# Antibody Fv changes at the tyrosine-bearing loops of IF-1

A loop tyrosine, flanked by an asparagine and a proline, marked one side of this site on bacterial translation initiation factor IF-1. Beside it lay hydrophobic strand residues and another loop with a tyrosine of its own. All structures and effects described here were computed by comparing predicted interfaces, and none was measured.

Target sequence: MAKEVIEVFGEVVETLPNATFRVKLIDKNYPDHTVLAHLSGKMRVNYIKVVPGDVVTLELTPYDLTKGRITFRHKSPEAARAVMEGREAEENAANAVEEESDSSYDSETDAED

Starting Fv: VH: EVQLVESGGGLIQPGGSLRLSCAASGLELGLHIVHWVRQAPGKGLEWVSVLLYFNYTKYADSVKGRFTISRNNSKNTLYLQMNSLRAEDTAIYYCARAEGEFLFSWGQGTLVTVSS VL: DIQMTQSPSSVSASVGDRVTITCRASQGISNYLAWYQQKPGKAPQLLIYAASKLQSGVPPRFSGSGSGTDFTLTITSLQPEDFASYYCQQGYGKGPLTFGGGTKVEIK

The two are predicted to dock like this:
């Protein structure tokens, strides 16, 4: 990937000047973490408004948990919830495989997980 | 006060495996970037691996494919699984917590000796 | 990978001396450079980050300077506790961290 980016969800908490926002992450690993985010250029040129309470998709890097870029505003809480549930299922499956490969398939005493 | 304590080092034959642990206190490891850095006896420091946010990982070319970095959040412990060990892997292994690009807290190190 | 060339490899000095250690990066690294001190049998400890910022608790006799490719660590009045090995480290970009080869500061 040309730059290492991670997509996560967040709830906008506060609007700031210059299309900048405080966004609380919706992520099981960082449930109370707030980032400073700006709108993507595409959202700015298309005049997408973001207000407190909106659920958005953020891009962050795995190197910095303090800053992000808003790339999408979800149309409704239901639409956001459906996408979030899909992402959570994928993440849980990936974690289960990693734990299994880390500990289990060499171990003959621990054959079930 | 932040403390990092490495363990799990020892003497192992070439081709063997060891798992190093880095137990943390005074910080929640899941909220920090933590590196493994090693130092061969009488030599300088060499970066080994990093666990980034969202469980992203990076490895030095010399260990890629043989070493795996991981974390157990409930135990607040970082691990380095080392497989297919070679004589040149002999070193003191440190875990170190980063703030940005710099290593602000270091553990005391654990010695790994790979020898017949 | 960014190579860090550190010099000298060792220096013999007396208490009160001024000691200068240099580090050269194989490409520009802005100010993404740190200096560490390592006493025998101990882990490294951060002295200076971002080329010139002193870590908490570090005496003002230590200073760092430089940017781009050339960096200097200076100890203006060497004390008995300063006899140790010193390492620079770059943290530029997304590549691996790399360290200089170290400088051992010894009693003359």
């Amino acid at each position: 990937m040309a730059k290492e980016v991670i997509e996560v969800f967040g709830e906008v908490v506060e609007t700031l000047p210059n299309a900048t926002f405080r966004v609380k992450l919706i992520d099981k690993n960082y449930p109370d973490h707030t980032v400073l985010a700006h709108l993507s250029g595409k959202m700015r040129v298309n005049y997408i408004k973001v207000v407190p309470g909106d659920v958005v998709t953020l891009e962050l890097t795995p190197y910095d948990l303090t800053k992000g870029r808003i790339t999408f505003r979800h149309k409704s809480p239901e639409a956001a919830r459906a996408v979030m549930e899909g992402r959570e299922a994928e993440e849980n499956a990936a974690n289960a495989v990693e734990e299994e490969s880390d500990s289990s398939y060499d171990s003959e005493t621990d054959a079930e997980d | 006060e932040v403390q990092l304590v490495e363990s799990g080092g020892g003497l192992i034959q070439p081709g063997g495996s060891l798992r190093l642990s880095c137990a943390a206190s005074g910080l929640e490891l899941g909220l920090h970037i933590v590196h493994w850095v090693r130092q061969a006896p009488g030599k300088g420091l060499e970066w080994v691996s990093v666990l980034l946010y969202f469980n992203y990982t990076k490895y030095a070319d010399s260990v890629k494919g043989r070493f795996t970095i991981s974390r157990n959040n409930s135990k607040n412990t970082l691990y380095l699984q080392m497989n297919s060990l070679r004589a040149e892997d002999t070193a003191i292994y440190y875990c170190a917590r980063a703030e940005g690009e710099f290593l602000f807290s270091w553990g005391q190190g654990t010695l790994v000796t790979v020898s017949s | 990978d960014i190579q860090m060339t550190q010099s000298p490899s060792s220096v013999s000095a007396s208490v009160g001396d001024r000691v200068t250690i240099t580090c050269r990066a194989s490409q520009g690294i802005s100010n993404y450079l740190a200096w560490y001190q390592q006493k025998p049998g101990k882990a490294p400890q951060l002295l200076i980050y971002a080329a010139s910022k002193l870590q908490s608790g570090v005496p003002p006799r230590f200073s760092g300077s430089g940017s781009g490719t050339d960096f200097t660590l200076t100890i203006t009045s060497l004390q008995p506790e300063d006899f140790a090995s010193y390492y620079c480290q770059q943290g530029y970009g997304k590549g691996p961290l790399t360290f200089g080869g170290g400088t051992k500061v010894e009693i003359k």

Binder residues and changes are marked HC (heavy chain) or LC (light chain) and numbered sequentially along each chain. Unmarked residues belong to the target. Each candidate was built on and compared with the template, meaning the best design so far.

In the starting model, HC Leu31 lay against Tyr30, while HC Ile33 and LC Lys94 lay against Tyr63. CDR-H2 supplied the other contacts, through HC Leu52, HC Tyr53, HC Phe54, HC Tyr56 and HC Lys58.

## The Tyr30 loop and the Pro62–Leu65 loop

HC G30E, in CDR-H1, was predicted to be neutral. The glycine had only grazed Tyr30, whereas the glutamate formed a backbone hydrogen bond with it. The new bond brought no evident gain, and the starting design remained the template.

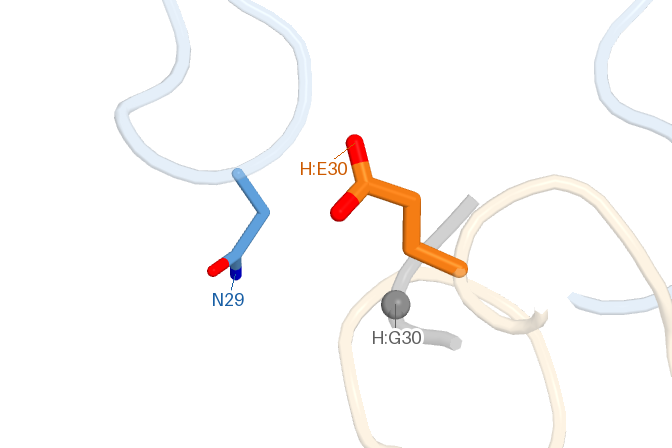
HC G30E near Asn29, with the old side chain gray, the new one orange and target residues blue. Here and below, any dashes link polar atoms that lie close in one sampled model; the description keeps to bonds found in a majority of the models.

The candidate combining HC G30L and HC Y56I ranked better and became the template. HC Leu30 packed against Asn29 and Tyr30, offering a nonpolar surface that glycine lacked. In CDR-H2, HC Ile56 kept the tyrosine's contacts with Ile6 and Pro62, both suitable partners for an aliphatic side chain. The pose also moved, and the gain could not be assigned to either change alone.

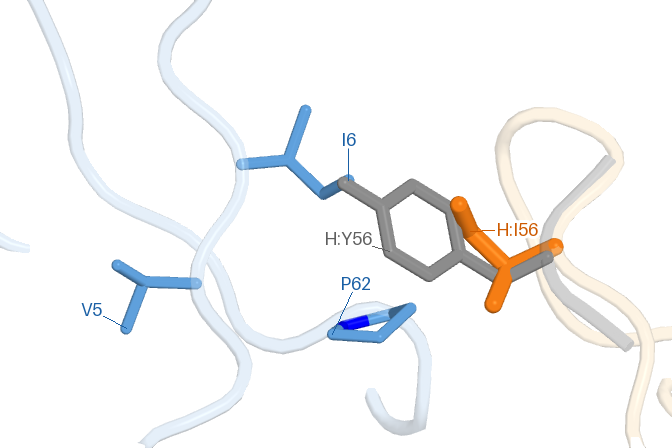
HC Y56I with Val5, Ile6 and Pro62.

HC Y53F was predicted to be harmless but no improvement, so it was not kept. Like tyrosine, phenylalanine lay along Pro62, Tyr63, Asp64 and Leu65 and made a backbone-to-backbone hydrogen bond with Pro62. The hydroxyl therefore appeared dispensable. A shift in pose also brought HC Asn72 against Ala111 and LC Lys94 against Lys3.

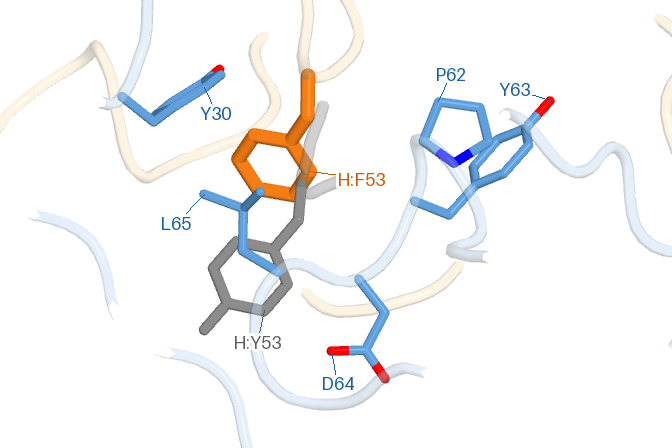
HC Y53F with Tyr30 and Pro62 through Leu65.

Together, HC L30F and HC Y53W underperformed badly in silico. HC Phe30 only brushed Tyr30, where leucine had packed against both it and Asn29. HC Trp53 kept the backbone bond to Pro62 and reached Tyr30, but gave up Asp64. In the altered pose, HC Leu31 lost Tyr30 and LC Lys94 met Lys3. The larger rings may have been difficult to fit between the target's loops.

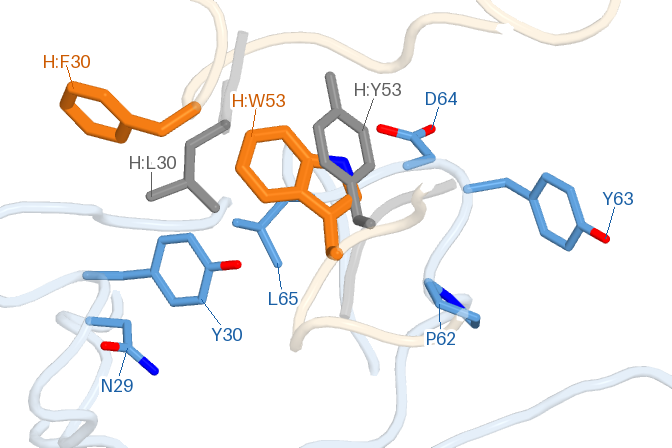
HC Y53W and HC L30F with Asn29, Tyr30 and Pro62 through Leu65.

## The Ile6–Val8 patch and its borders

Predicted affinity was much lower with HC L31E and HC F54L. HC Leu31 had rested on Tyr30, but the glutamate found no stable partner. HC Phe54 had contacted Ile6, Val8, Tyr30 and Leu65. Its leucine replacement lost Val8 and picked up Asp27 as the pose moved, keeping the backbone hydrogen bond to Tyr30. Both changes removed nonpolar surface, which plausibly explained the drop.

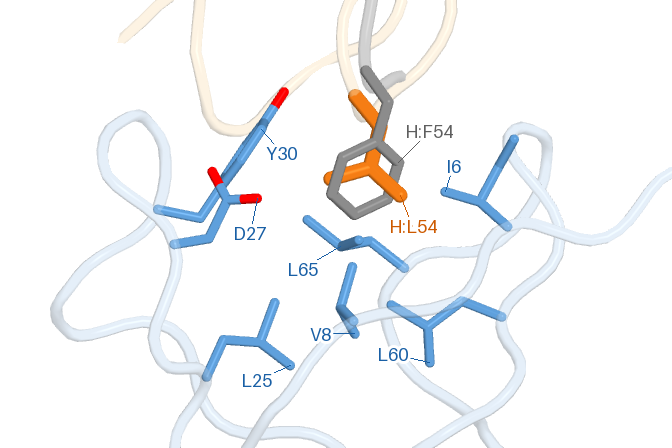
HC F54L with Ile6, Val8, Leu25, Asp27, Tyr30, Leu60 and Leu65.

HC L52Y with HC K58Y ranked far worse. HC Tyr52 contacted Pro62 and Tyr63 just as leucine had, so its extra bulk gained no new partner. At HC position 58, the lysine's salt bridge to Glu4 became a hydrogen bond from an uncharged tyrosine. The pose shifted, and crowding, the lost charge pair or both could have been responsible.

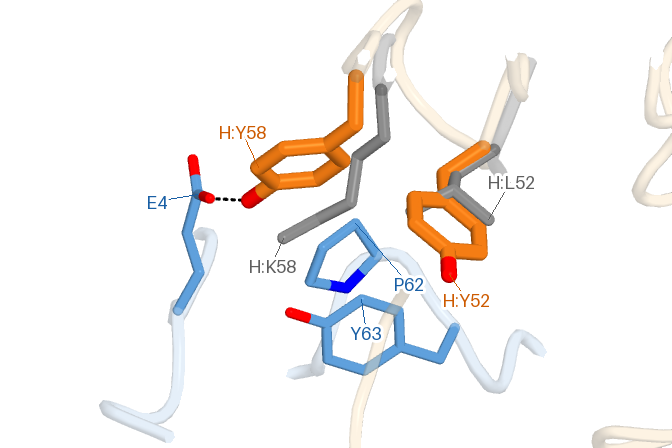
HC K58Y and HC L52Y with Glu4, Pro62 and Tyr63.

The pairing of HC I33Y and HC K58F was predicted to be strongly deleterious. In the template, HC Ile33 packed against Tyr63 and HC Lys58 paired with Glu4. The candidate could not be docked with confidence, leaving its contacts unknown. Phenylalanine cannot form a salt bridge, and tyrosine may have been too large beside Tyr63, but these effects were not separated.

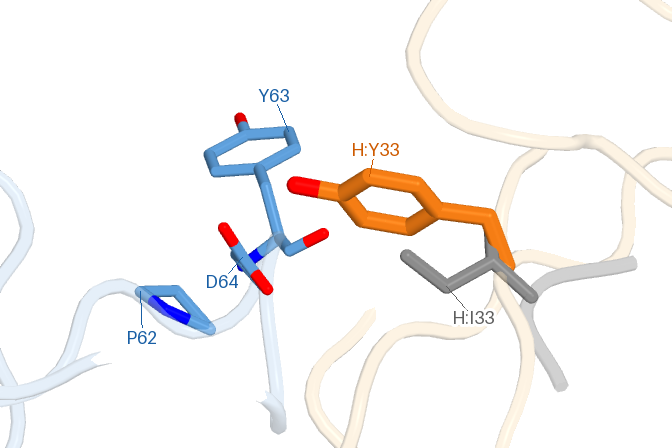
HC I33Y, overlaid on the template's pose, with Pro62, Tyr63 and Asp64.

## The faces of Tyr63 and Tyr30

LC K94H, in CDR-L3, ranked about level with the template and was not adopted. The lysine had made only glancing contact with Glu4 and Tyr63. Histidine settled against Tyr63 in a shifted pose, but this fuller contact brought no clear advantage.

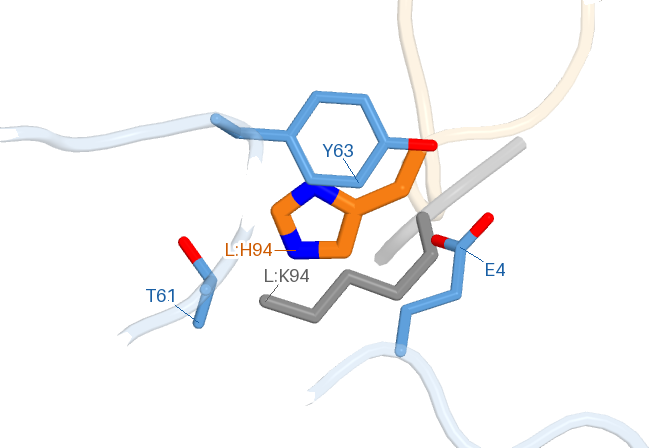
LC K94H with Glu4, Thr61 and Tyr63.

On its own, HC L30F was predicted to be neutral, and the leucine stayed. Phenylalanine packed against Tyr30 but no longer against Asn29, and the pose moved. Because this change was tolerated alone, the earlier large drop probably came from HC Y53W or from the combination.

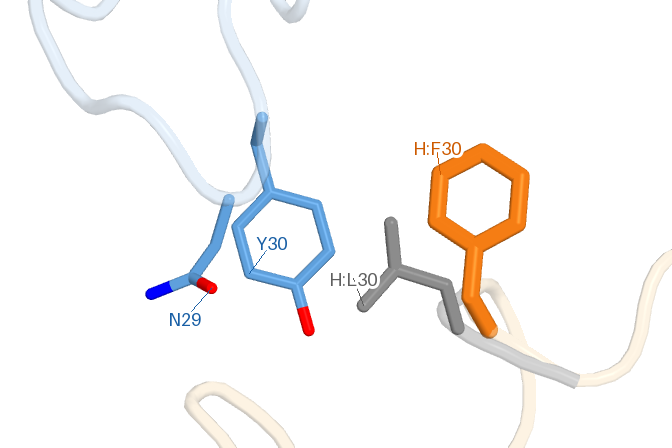
HC L30F with Asn29 and Tyr30.

HC Y53I underperformed the template by a wide margin in silico. Isoleucine retained the backbone bond to Pro62 and the packing against Pro62, Asp64 and Leu65, but exchanged Tyr63 for Tyr30. The pose changed, with LC Lys94 again meeting Lys3. Taken with the phenylalanine and tryptophan candidates, this suggested that a flat six-membered ring fitted the loop best.

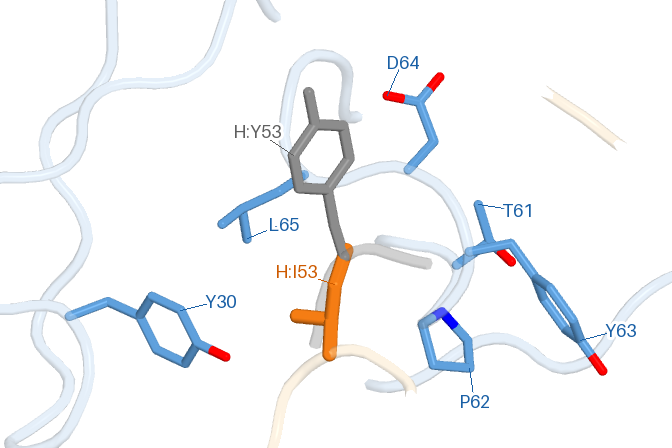
HC Y53I with Tyr30 and Thr61 through Leu65.

## The hydrophobic patch between Val8 and Leu65

HC F54N was predicted to be very harmful. The phenylalanine had sat among Ile6, Val8, Tyr30 and Leu65, and with asparagine no reliable binding arrangement emerged. A small polar amide would be expected to cover these nonpolar side chains poorly.

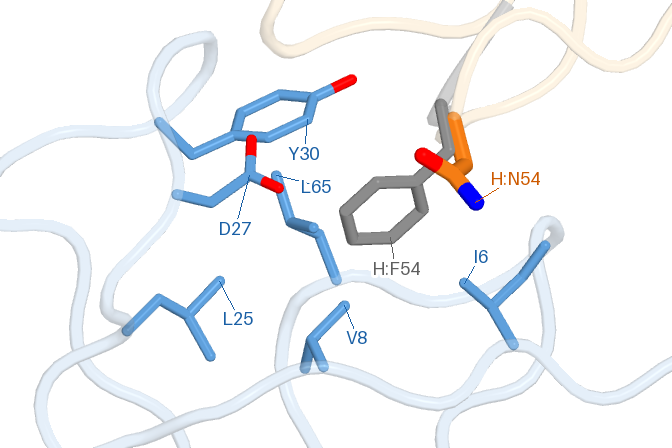
HC F54N, overlaid on the template's pose, with Ile6, Val8, Leu25, Asp27, Tyr30 and Leu65.

Predicted affinity was lower with HC F54L alone. Leucine preserved the contacts with Ile6, Tyr30 and Leu65 and the backbone bond to Tyr30, but fell short of Val8. Hydrophobic character apparently needed to come with the reach of a ring. The drop was smaller than when HC L31E was also present, implying that the glutamate had added a cost.

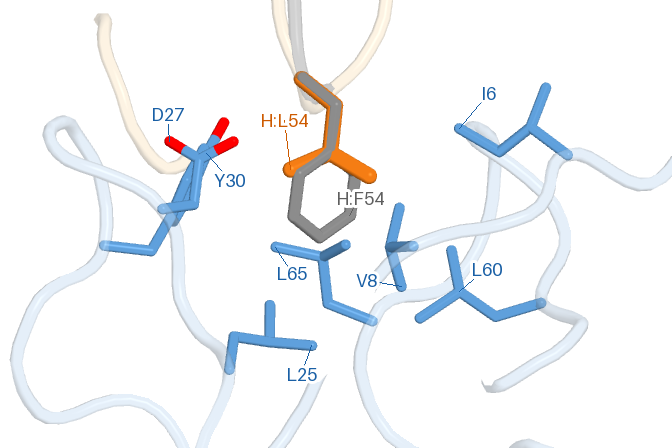
HC F54L, with the template overlaid on the new pose, beside Ile6, Val8, Leu25, Tyr30, Leu60 and Leu65.

The candidate carrying HC F54I and HC K58R ranked far worse. Its placement on the target was too uncertain to show what replaced the phenylalanine's packing or the lysine's salt bridge. Arginine kept the positive charge, while isoleucine lacked the ring, as the other replacements at HC position 54 had. That made HC F54I the likelier cause, although neither change was tested alone.

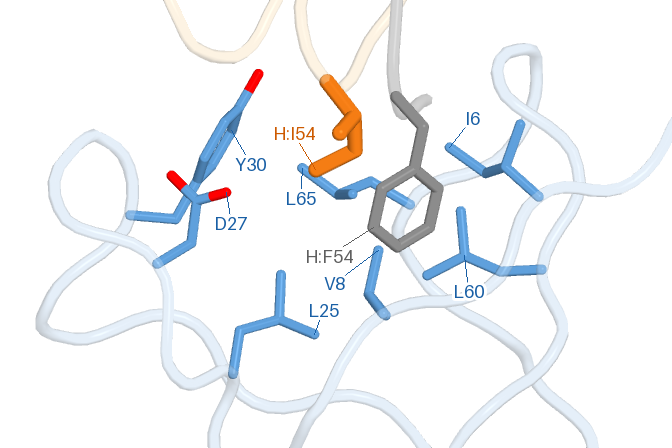
HC F54I with Ile6, Val8, Leu25, Asp27, Tyr30, Leu60 and Leu65.

## Around His33, Ile6 and Pro62

HC L31F outperformed the template in silico and was carried forward. Leucine had contacted only Tyr30, whereas phenylalanine, in an adjusted pose, also reached His33 and Leu65. The broader ring probably helped by spanning both target loops. This agreed with the apparent cost of glutamate at the same position.

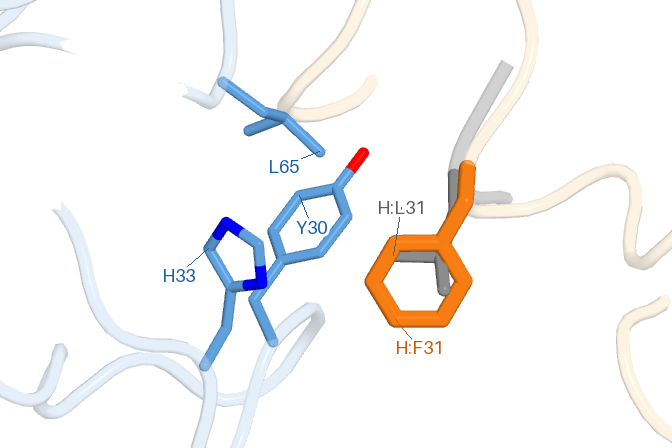
HC L31F with Tyr30, His33 and Leu65.

HC I56R was predicted to be strongly deleterious. Isoleucine had packed against Ile6 and Pro62, but arginine held no lasting contact with the target. As the pose shifted, HC Phe31 lost Leu65 and HC Phe54 lost a contact with Leu25. A long, charged side chain seemed ill suited to this nonpolar spot, and the disturbance extended to other parts of the interface.

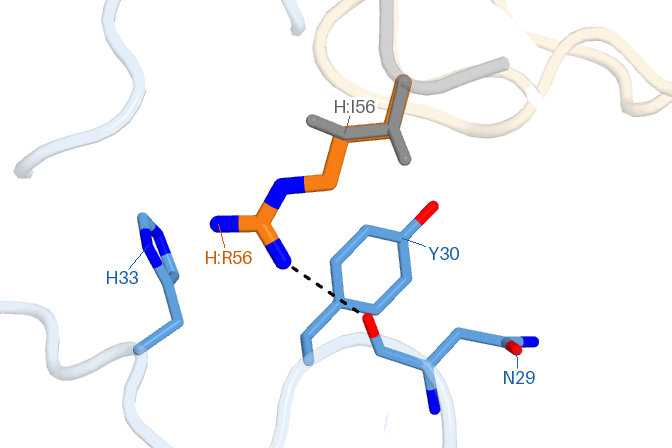
HC I56R, with the template overlaid on the new pose, shown with Asn29, Tyr30 and His33.

With HC L52G, predicted affinity fell sharply. The leucine had covered Pro62 and Tyr63, and without it the complex could not be modelled confidently. Glycine removed that packing surface and may also have loosened CDR-H2 just ahead of HC Tyr53 and HC Phe54.

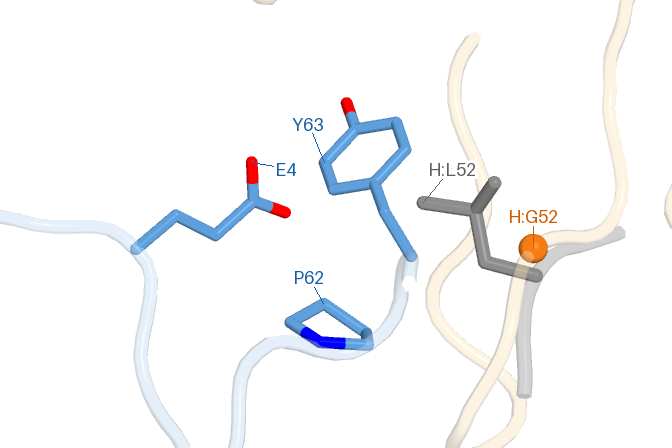
HC L52G, overlaid on the template's pose, with Glu4, Pro62 and Tyr63.

## The edge at Tyr63 and Glu4

LC G95V was predicted to be beneficial, and this candidate became the template. Glycine had made no consistent contact, and valine touched Tyr63 only lightly in a shifted pose. So little contact did not readily explain the gain. Valine may instead have restricted the flexibility of CDR-L3.

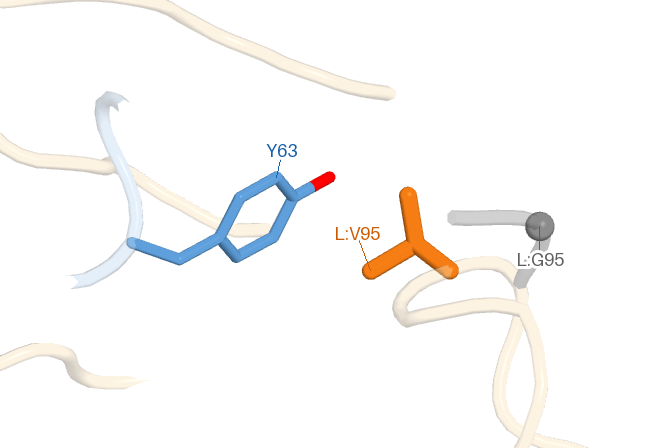
LC G95V, with the previous template overlaid on the new pose, beside Tyr63.

HC K58P ranked worse and was not kept. The salt bridge to Glu4 disappeared, proline found no regular partner, and the pose moved. The result supported a role for the charge pair, although proline could also have distorted the local backbone.

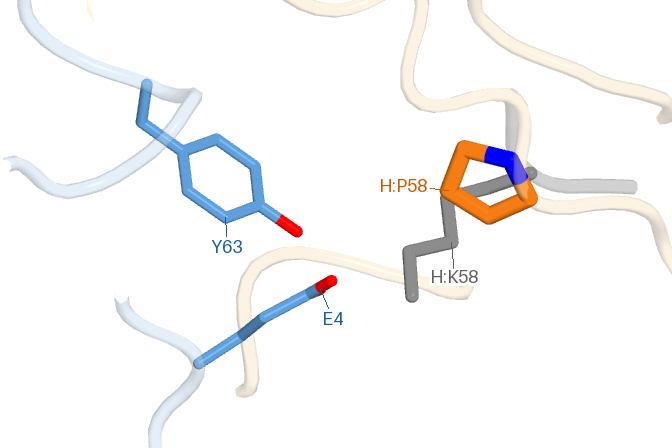
HC K58P with Glu4 and Tyr63.

## The assembled interface

The best design overall carried HC G30L, HC L31F, HC Y56I and LC G95V. It ranked far better than the starting Fv, and its interface was predicted with confidence.

Final Fv: VH: EVQLVESGGGLIQPGGSLRLSCAASGLELLFHIVHWVRQAPGKGLEWVSVLLYFNITKYADSVKGRFTISRNNSKNTLYLQMNSLRAEDTAIYYCARAEGEFLFSWGQGTLVTVSS VL: DIQMTQSPSSVSASVGDRVTITCRASQGISNYLAWYQQKPGKAPQLLIYAASKLQSGVPPRFSGSGSGTDFTLTITSLQPEDFASYYCQQGYGKVPLTFGGGTKVEIK

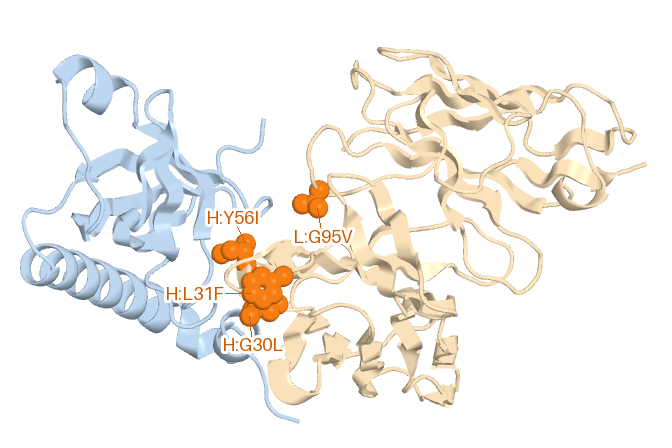
The final complex, with the target pale blue, the binder pale orange and side chains that differ from the start as orange spheres.

## What the site favors

The predictions favored a nonpolar, largely aromatic center. Phenylalanine suited HC position 54, where it finally contacted Ile6, Val8, Leu25, Asp27, Tyr30, Leu60 and Leu65. HC position 53 favored tyrosine or phenylalanine along Pro62 through Leu65, and HC position 31 favored phenylalanine across Tyr30, His33 and Leu65.

Aliphatic side chains surrounded these rings: HC Leu52 on Pro62 and Tyr63, HC Ile33 on Tyr63, and HC Ile56 on Ile6 and Pro62. At the edge, the models favored HC Lys58 opposite Glu4 and valine over glycine at LC position 95. HC position 30 and LC position 94 were more tolerant.

The predictions argued against smaller or polar residues at HC position 54, isoleucine at HC 53, glycine at HC 52, arginine at HC 56 and proline at HC 58. Glutamate at HC 31, tryptophan at HC 53 and aromatic replacements at HC 33, HC 52 and HC 58 also looked unfavorable, though they were tested only alongside another change.